User: The target is the HicB-like antitoxin of toxin-antitoxin system domain-containing protein from Acinetobacter.

Target sequence: MLKMNLIYPVIKRKEHGTLSFHSKDFNLHVEAESVPEGIRKIKDQMVLKITEIAKSGNPLPDPDLELDEPGVIFIEIDSSLAKYRVERVNMTIPVNQLKWMDDRSLNKSNYVSELIWEDMKRQTQIK

Starting minibinder: DEELEEEAREAARRLIRRIVRLLRERGPFPSGAEIAELERAQAIKSIAIRLLQALDEEEDPEEPLERLREVSGGSDEEVDEVRELFERVARARQ

Predicted structure:
């Protein structure tokens, strides 16, 4: 399975000696004294938002990849870094699929959750 | 000098956008023949993101540039353009 990182644009501006970083897709804004600090701050807030949306079952915002403003940068988020609550559920899965996972030594819960997560990301990142 | 950096930014942005579209179109289960090429494309995307960030941090882009040289080897004109522009940026900052 080819895993894909999330990507969203962020606008960096410098006004009156203050650096600001704005995410239009998540409606987030941070200020920082340096670019590395600002990137860390906005990325942390984006991860929190993404986790909240994912756990609520809502679609992630579509990234505006064509955003063409001065100061645009891209923030890449590894979905394995997102924190979200997990819950136990009972499911019925065809026996041949369960055996298929067992034959490949796959952790069933991890494998199923990764498939769902990758599909959720593609449903929101595809235009 | 600032025009060079803006040209490098635009080239990196174009490359990133193209690779993201490619990865989305291929889906999570590419053919075995495509897996290595798509993983290389994803690595190049991540490197381009770091190159773009290095411009804003006013840091030497040599580390991500070296990684880009290591994964180059195809006939991808956009990758070559990004590499060449950032090599010029790196020399100008010395």
């Amino acid at each position: 399975m080819l895993k894909m990182n999330l990507i969203y644009p962020v606008i960096k501006r410098k006004e009156h000696g203050t650096l600001s970083f704005h995410s239009k897709d998540f409606n987030l804004h941070v200020e920082a004294e340096s670019v590395p600090e600002g990137i860390r701050k906005i990325k942390d807030q984006m991860v929190l938002k993404i986790t909240e949306i994912a756990k609520s079952g809502n679609p992630l915002p579509d990234p505006d990849l064509e955003l063409d403003e001065p100061g645009v940068i891209f923030i890449e988020i590894d979905s394995s870094l997102a924190k979200y609550r997990v819950e136990r559920v009972n499911m019925t899965i065809p026996v041949n699929q369960l055996k298929w996972m067992d034959d490949r030594s796959l952790n069933k819960s991890n494998y199923v959750s990764e498939l769902i997560w990758e599909d959720m990301k593609r449903q929101t990142q595809i235009k | 000098d600032e025009e060079l950096e803006e040209e490098a930014r635009e080239a990196a942005r174009r490359l990133i956008r193209r690779i993201v579209r490619l990865l989305r179109e291929r889906g999570p289960f590419p053919s075995g023949a495509e897996i290595a090429e798509l993983e290389r494309a994803q690595a190049i995307k991540s490197i381009a993101i770091r190159l773009l960030q290095a411009l804003d941090e006013e840091e030497d882009p040599e580390e991500p540039l070296e990684r880009l040289r290591e994964v180059s080897g195809g006939s991808d004109e956009e990758v070559d353009e990004v590499r060449e522009l950032f090599e010029r940026v790196a020399r100008a900052r010395q």

All structures and binding outcomes here come from computation rather than experiment.

What happens with E to Y at position 10 and I to L at position 16 of the binder? E10 sits near the target's like-charged D68, and I16 rests on target F74.

Advisor: Predicted binding is weaker, so the start remains the baseline. No reliable pose emerges, and neither change can be singled out.

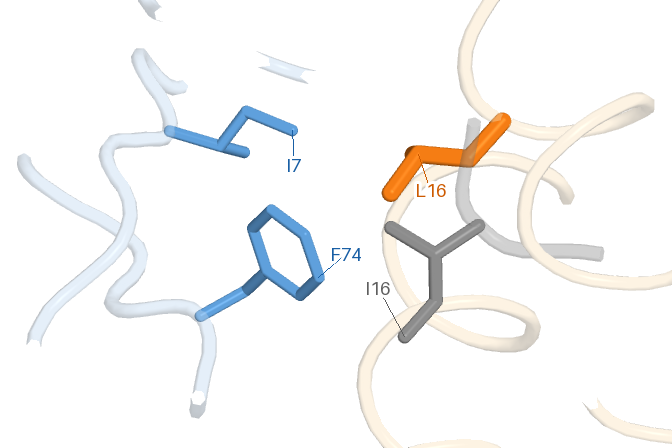
I to L at position 16 beside target I7 and F74, with the old side chain gray, the new orange and target residues blue. Each close-up shows one of several predicted models, with close polar atoms joined by dashes; some don't hold up in repeat predictions, and the text doesn't count them.

User: And E to Y at position 57, which touches target V35 and P36?

Advisor: The change is predicted to be neutral. Tyrosine keeps both contacts and reaches target I39, without evident benefit.

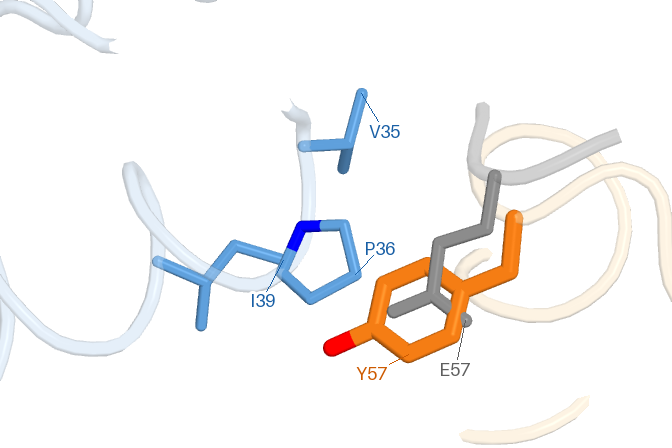
E to Y at position 57, with target V35, P36 and I39.

User: What about P to Q at position 28? This loop proline touches target R122 and shares a backbone hydrogen bond with target L2.

Advisor: This is a far poorer predicted binder, with no dependable placement. Proline's rigidity may help shape the loop.

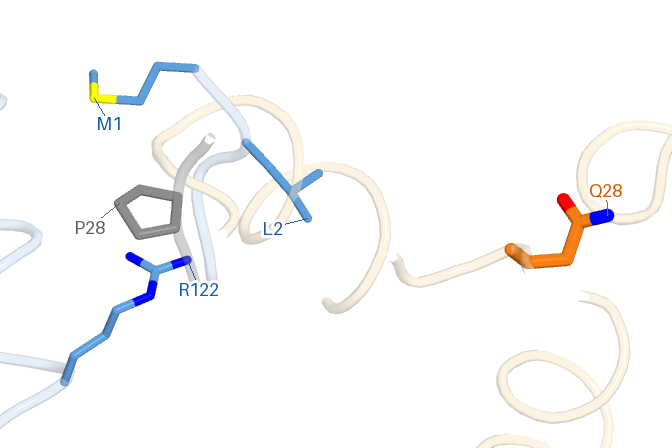
P to Q at position 28, overlaid on the earlier pose, with target M1, L2 and R122.

User: How about E to A at position 57, against target V35 and P36?

Advisor: Predicted binding is much stronger, and this becomes the baseline. Alanine keeps both contacts. Binder K45 and I49 now reach target I7 as binder V20 leaves it, and binder L52 meets target I73. A small nonpolar residue probably lets the helix settle against this hydrophobic patch better than glutamate or bulky tyrosine does.

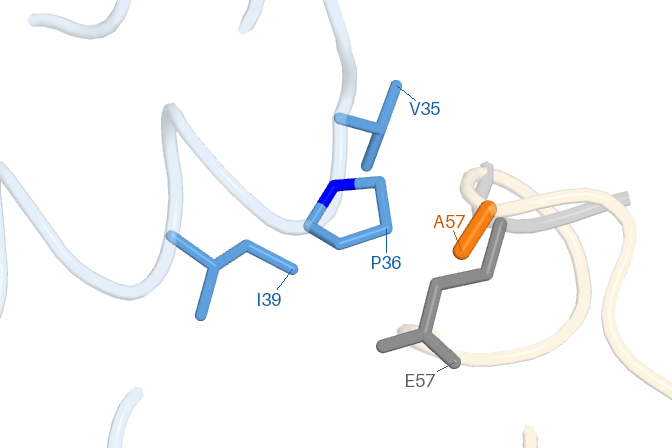
E to A at position 57, with target V35, P36 and I39.

User: And D to S at position 1, which has no lasting target contact?

Advisor: It is predicted to be deleterious. Serine also stays free, while binder V20 and L23 pick up target I7 and M4, respectively. These contacts don't explain the decline.

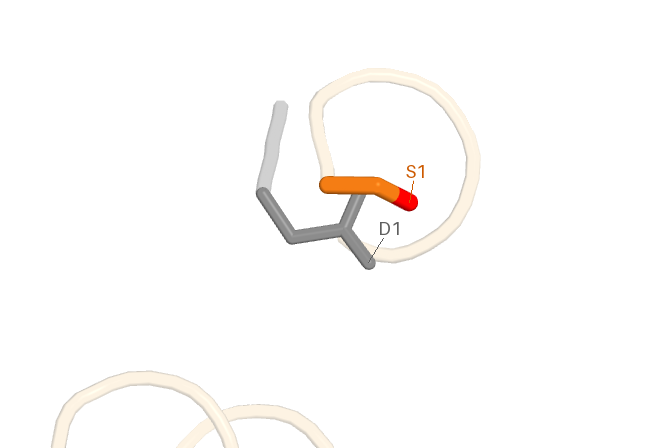
D to S at position 1, with no target residue nearby.

User: What of I to Y at position 16 with K to W at position 45? I16 touches target F74, while K45 touches target I7 and forms a salt bridge with target E76.

Advisor: Predicted binding is far weaker, and the pose is uncertain. Either large ring might crowd the interface.

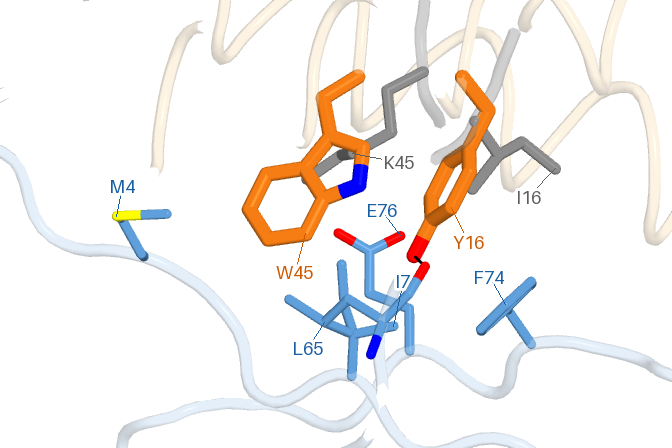
K to W at position 45 and I to Y at position 16, with target I7, F74 and E76.

User: And K to F at position 45 with I to K at position 49? Both old residues contact target I7 and E76, and I49 also meets target F74.

Advisor: The pair is predicted to be strongly deleterious, leaving no trustworthy pose. Burying lysine's charge among hydrophobic residues could be costly, though phenylalanine may contribute too.

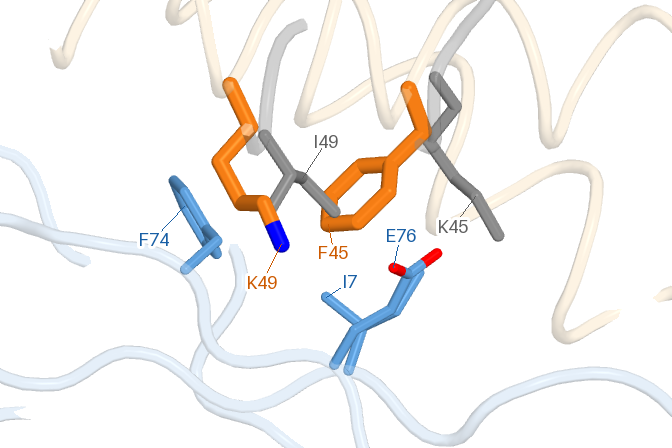
K to F at position 45 and I to K at position 49, with target I7, F74 and E76.

User: How does P to R at position 28 fare with D to N at position 56? P28's backbone hydrogen-bonds to target L2, and D56 touches target K12.

Advisor: The design is a much poorer predicted binder. The pose moves, neither new residue holds a contact, and binder F29 and P30 leave target M1 and L2. Losing proline may again disturb the loop, but this pair cannot establish that.

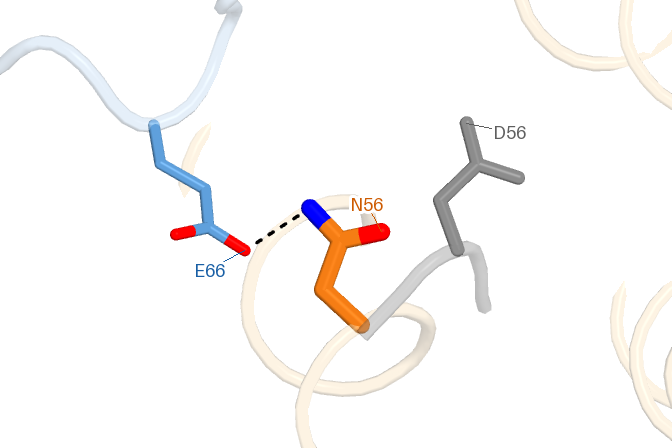
D to N at position 56 near target E66, with the old binder overlaid on the new pose.

User: What about P to I at position 61, in the third helix, with no stable target contact?

Advisor: Predicted binding is stronger, and the change joins the baseline. Isoleucine stays off the target too, though binder R13 gains packing against target V72. Removing proline may steady the helix and help indirectly.

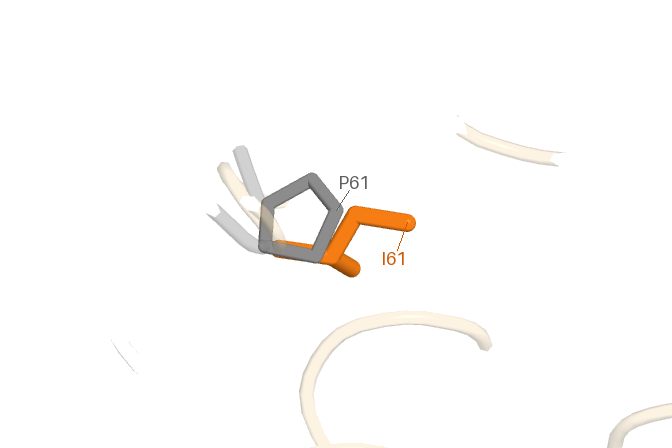
P to I at position 61, with no target residue nearby.

User: And D to S at position 1 with K to A at position 45? D1 has no regular partner, while K45 touches target I7 and pairs with target E76.

Advisor: Together they are predicted to be beneficial, and both enter the baseline. S1 stays free, and A45 only grazes I7, giving up the salt bridge. Binder R21, L23 and R24 gain packing on target L65, M4 and D62, while binder R17, P28 and F29 lose contacts with target F74, L2 and M1. Since serine alone is unfavorable on an earlier baseline, alanine probably supplies the gain, perhaps by relieving crowding.

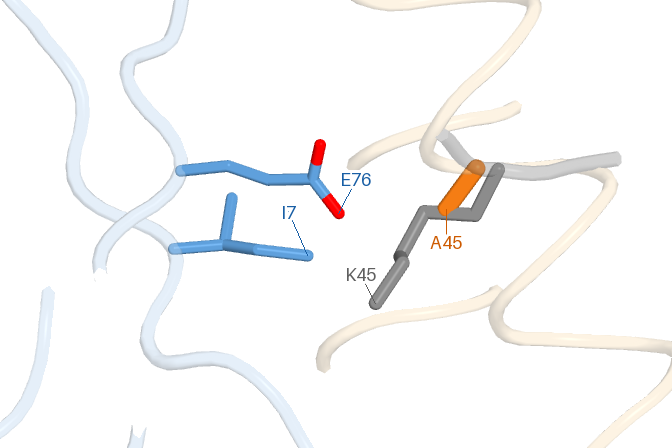
K to A at position 45, with target I7 and E76.

User: What does R to E at position 13 do? The arginine lies against target V72 and F74 and hydrogen-bonds to V72's backbone.

Advisor: Predicted binding becomes much weaker. Glutamate still touches V72 but loses the hydrogen bond and F74, and sits near target D68. Charge repulsion and the missing hydrogen-bond donor are likely causes.

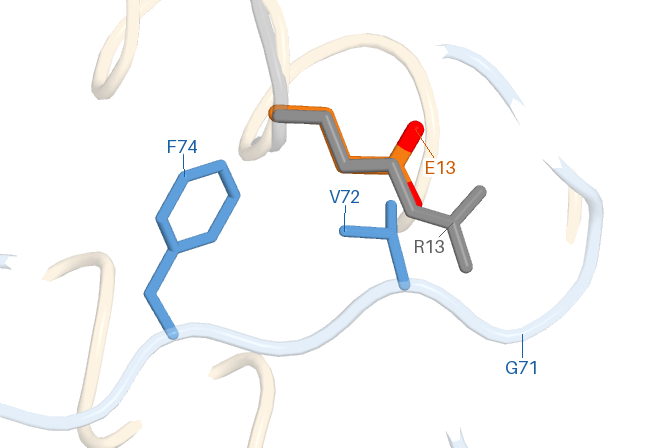
R to E at position 13, with target G71, V72 and F74.

User: And L to I at position 23, which leans on target M4?

Advisor: Predicted binding is about the same, so the baseline stands. Isoleucine also contacts M4, suggesting either hydrophobic shape fits.

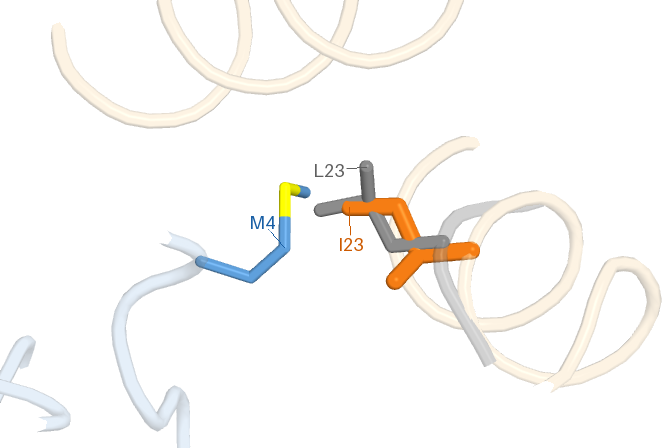
L to I at position 23, with target M4.

User: How about V to F at position 20, nestled against target I7 and L65?

Advisor: That gives a poorer predicted binder. The ring keeps both contacts and adds target P63, but binder R21 loses target L65 and E66, and binder R13 loses its packing against target V72. The bulk may displace its neighbors.

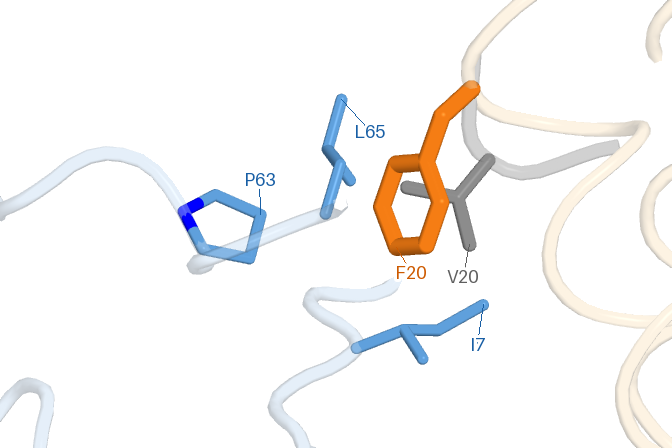
V to F at position 20, with target I7, P63 and L65.

User: And D to E at position 56, which forms a salt bridge with target K12?

Advisor: This is predicted to be neutral. Glutamate preserves the bridge and touches target I73, so the extra length seems tolerated.

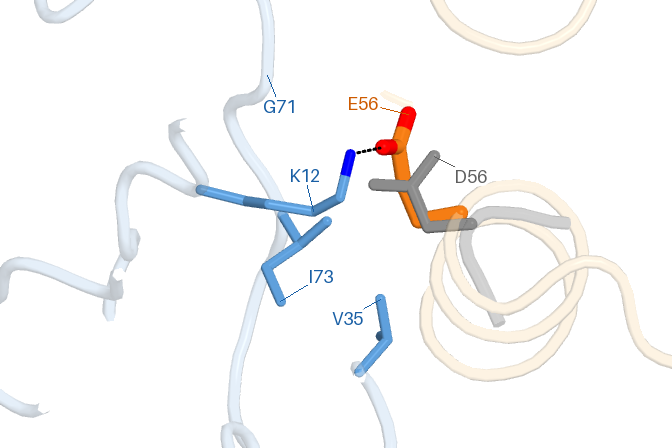
D to E at position 56, with target K12, V35, G71 and I73.

User: What about L to H at position 52, resting on target I73 and F74?

Advisor: Predicted binding holds roughly level. Histidine keeps both contacts and hydrogen-bonds to F74's backbone, which may just offset the cost of burying a polar ring.

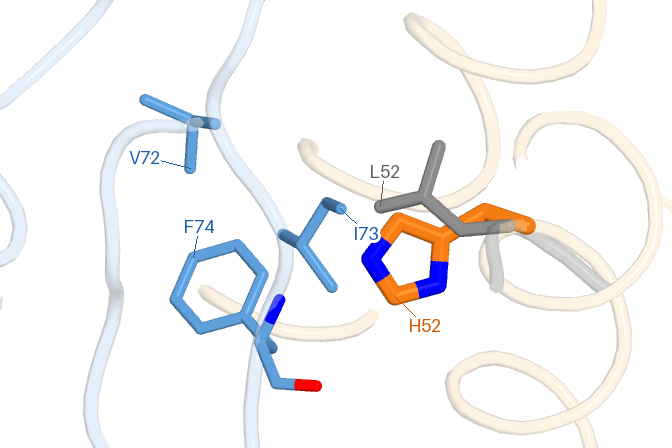
L to H at position 52, with target V72, I73 and F74.

User: And R to K at position 17? Arginine touches target L65 and hydrogen-bonds to the target backbone at L65 and L67.

Advisor: The design is a comparable predicted binder. Lysine retains those interactions and touches target F74, so either long, positive donor appears to serve.

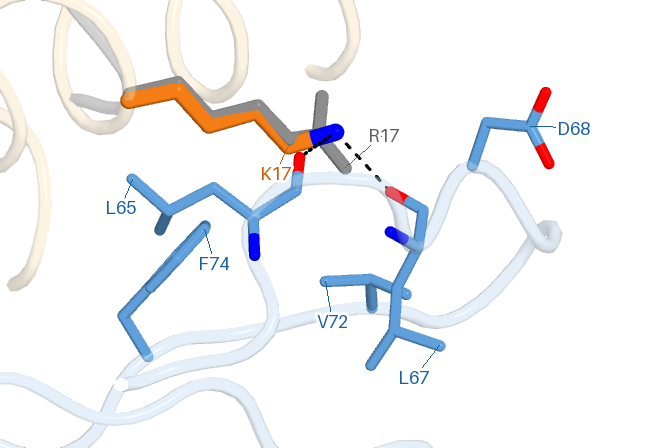
R to K at position 17, with target L65, L67 and F74.

User: What of R to S at position 21, which contacts target L65 and forms a salt bridge with target E66?

Advisor: Predicted binding is essentially unchanged. Serine loses the bridge and only brushes L65, suggesting that this charge pair contributes little.

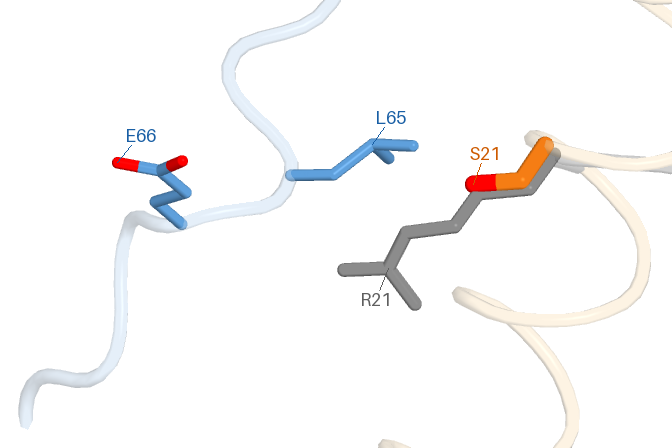
R to S at position 21, with target L65 and E66.

User: And R to L at position 18 with D to N at position 56? R18 has no persistent target contact, and D56 pairs with target K12.

Advisor: The combination is predicted to be neutral, leaving the baseline in place. L18 stays free, while N56 hydrogen-bonds to K12 and touches target I73, perhaps making up for the salt bridge. This points to the change at position 28 as the likelier problem in the earlier design containing N56.

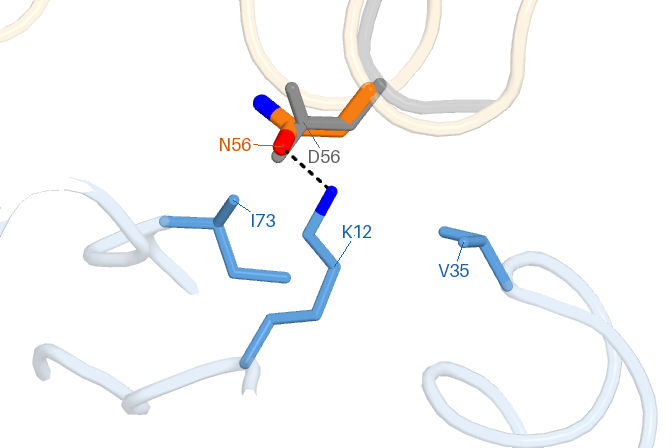
D to N at position 56 near target K12, V35 and I73, with the old binder overlaid on the new pose.

User: Which design comes out best, and what does this target want from a binder?

Advisor: The best carries D to S at position 1, K to A at position 45, E to A at position 57 and P to I at position 61. Its predicted binding is far stronger than the start's, with a confidently modelled interface.

Final sequence: SEELEEEAREAARRLIRRIVRLLRERGPFPSGAEIAELERAQAIASIAIRLLQALDAEEDIEEPLERLREVSGGSDEEVDEVRELFERVARARQ

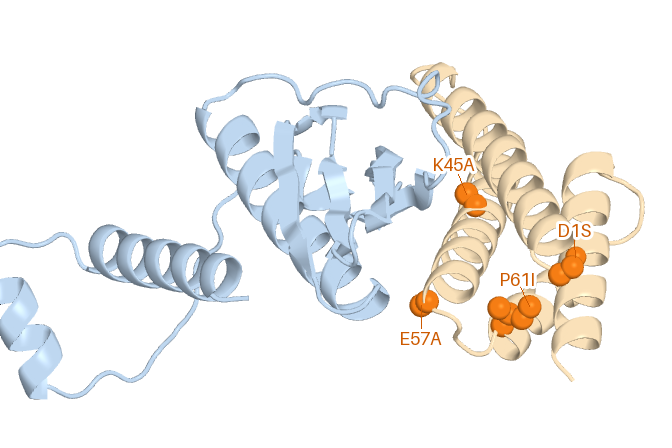
The final complex, with the target pale blue, the binder pale orange and side chains that differ from the start as orange spheres.

The predictions favor a hydrophobic face, formed by binder I16, V20, L23, I49 and L52, over target M4, I7, L65, I73 and F74, with histidine tolerated at 52. Around it, they favor hydrogen-bond donors for the target's backbone: arginine at 13, and arginine or lysine at 17. Binder Q42 and Q53 also bond to that backbone, and binder R24 and S46 engage target D62 and E76, though no design tests these four. Position 56 accepts an acid or amide facing target K12, and the salt bridge at 21 appears dispensable.

Alanine is favored at 57 and probably 45, as is keeping the loop proline at 28 while replacing the helical one at 61. The predictions argue against negative charge at 13, a bulky ring at 20 and, less certainly because those changes come in pairs, aromatics at 16 or 45 and lysine at 49.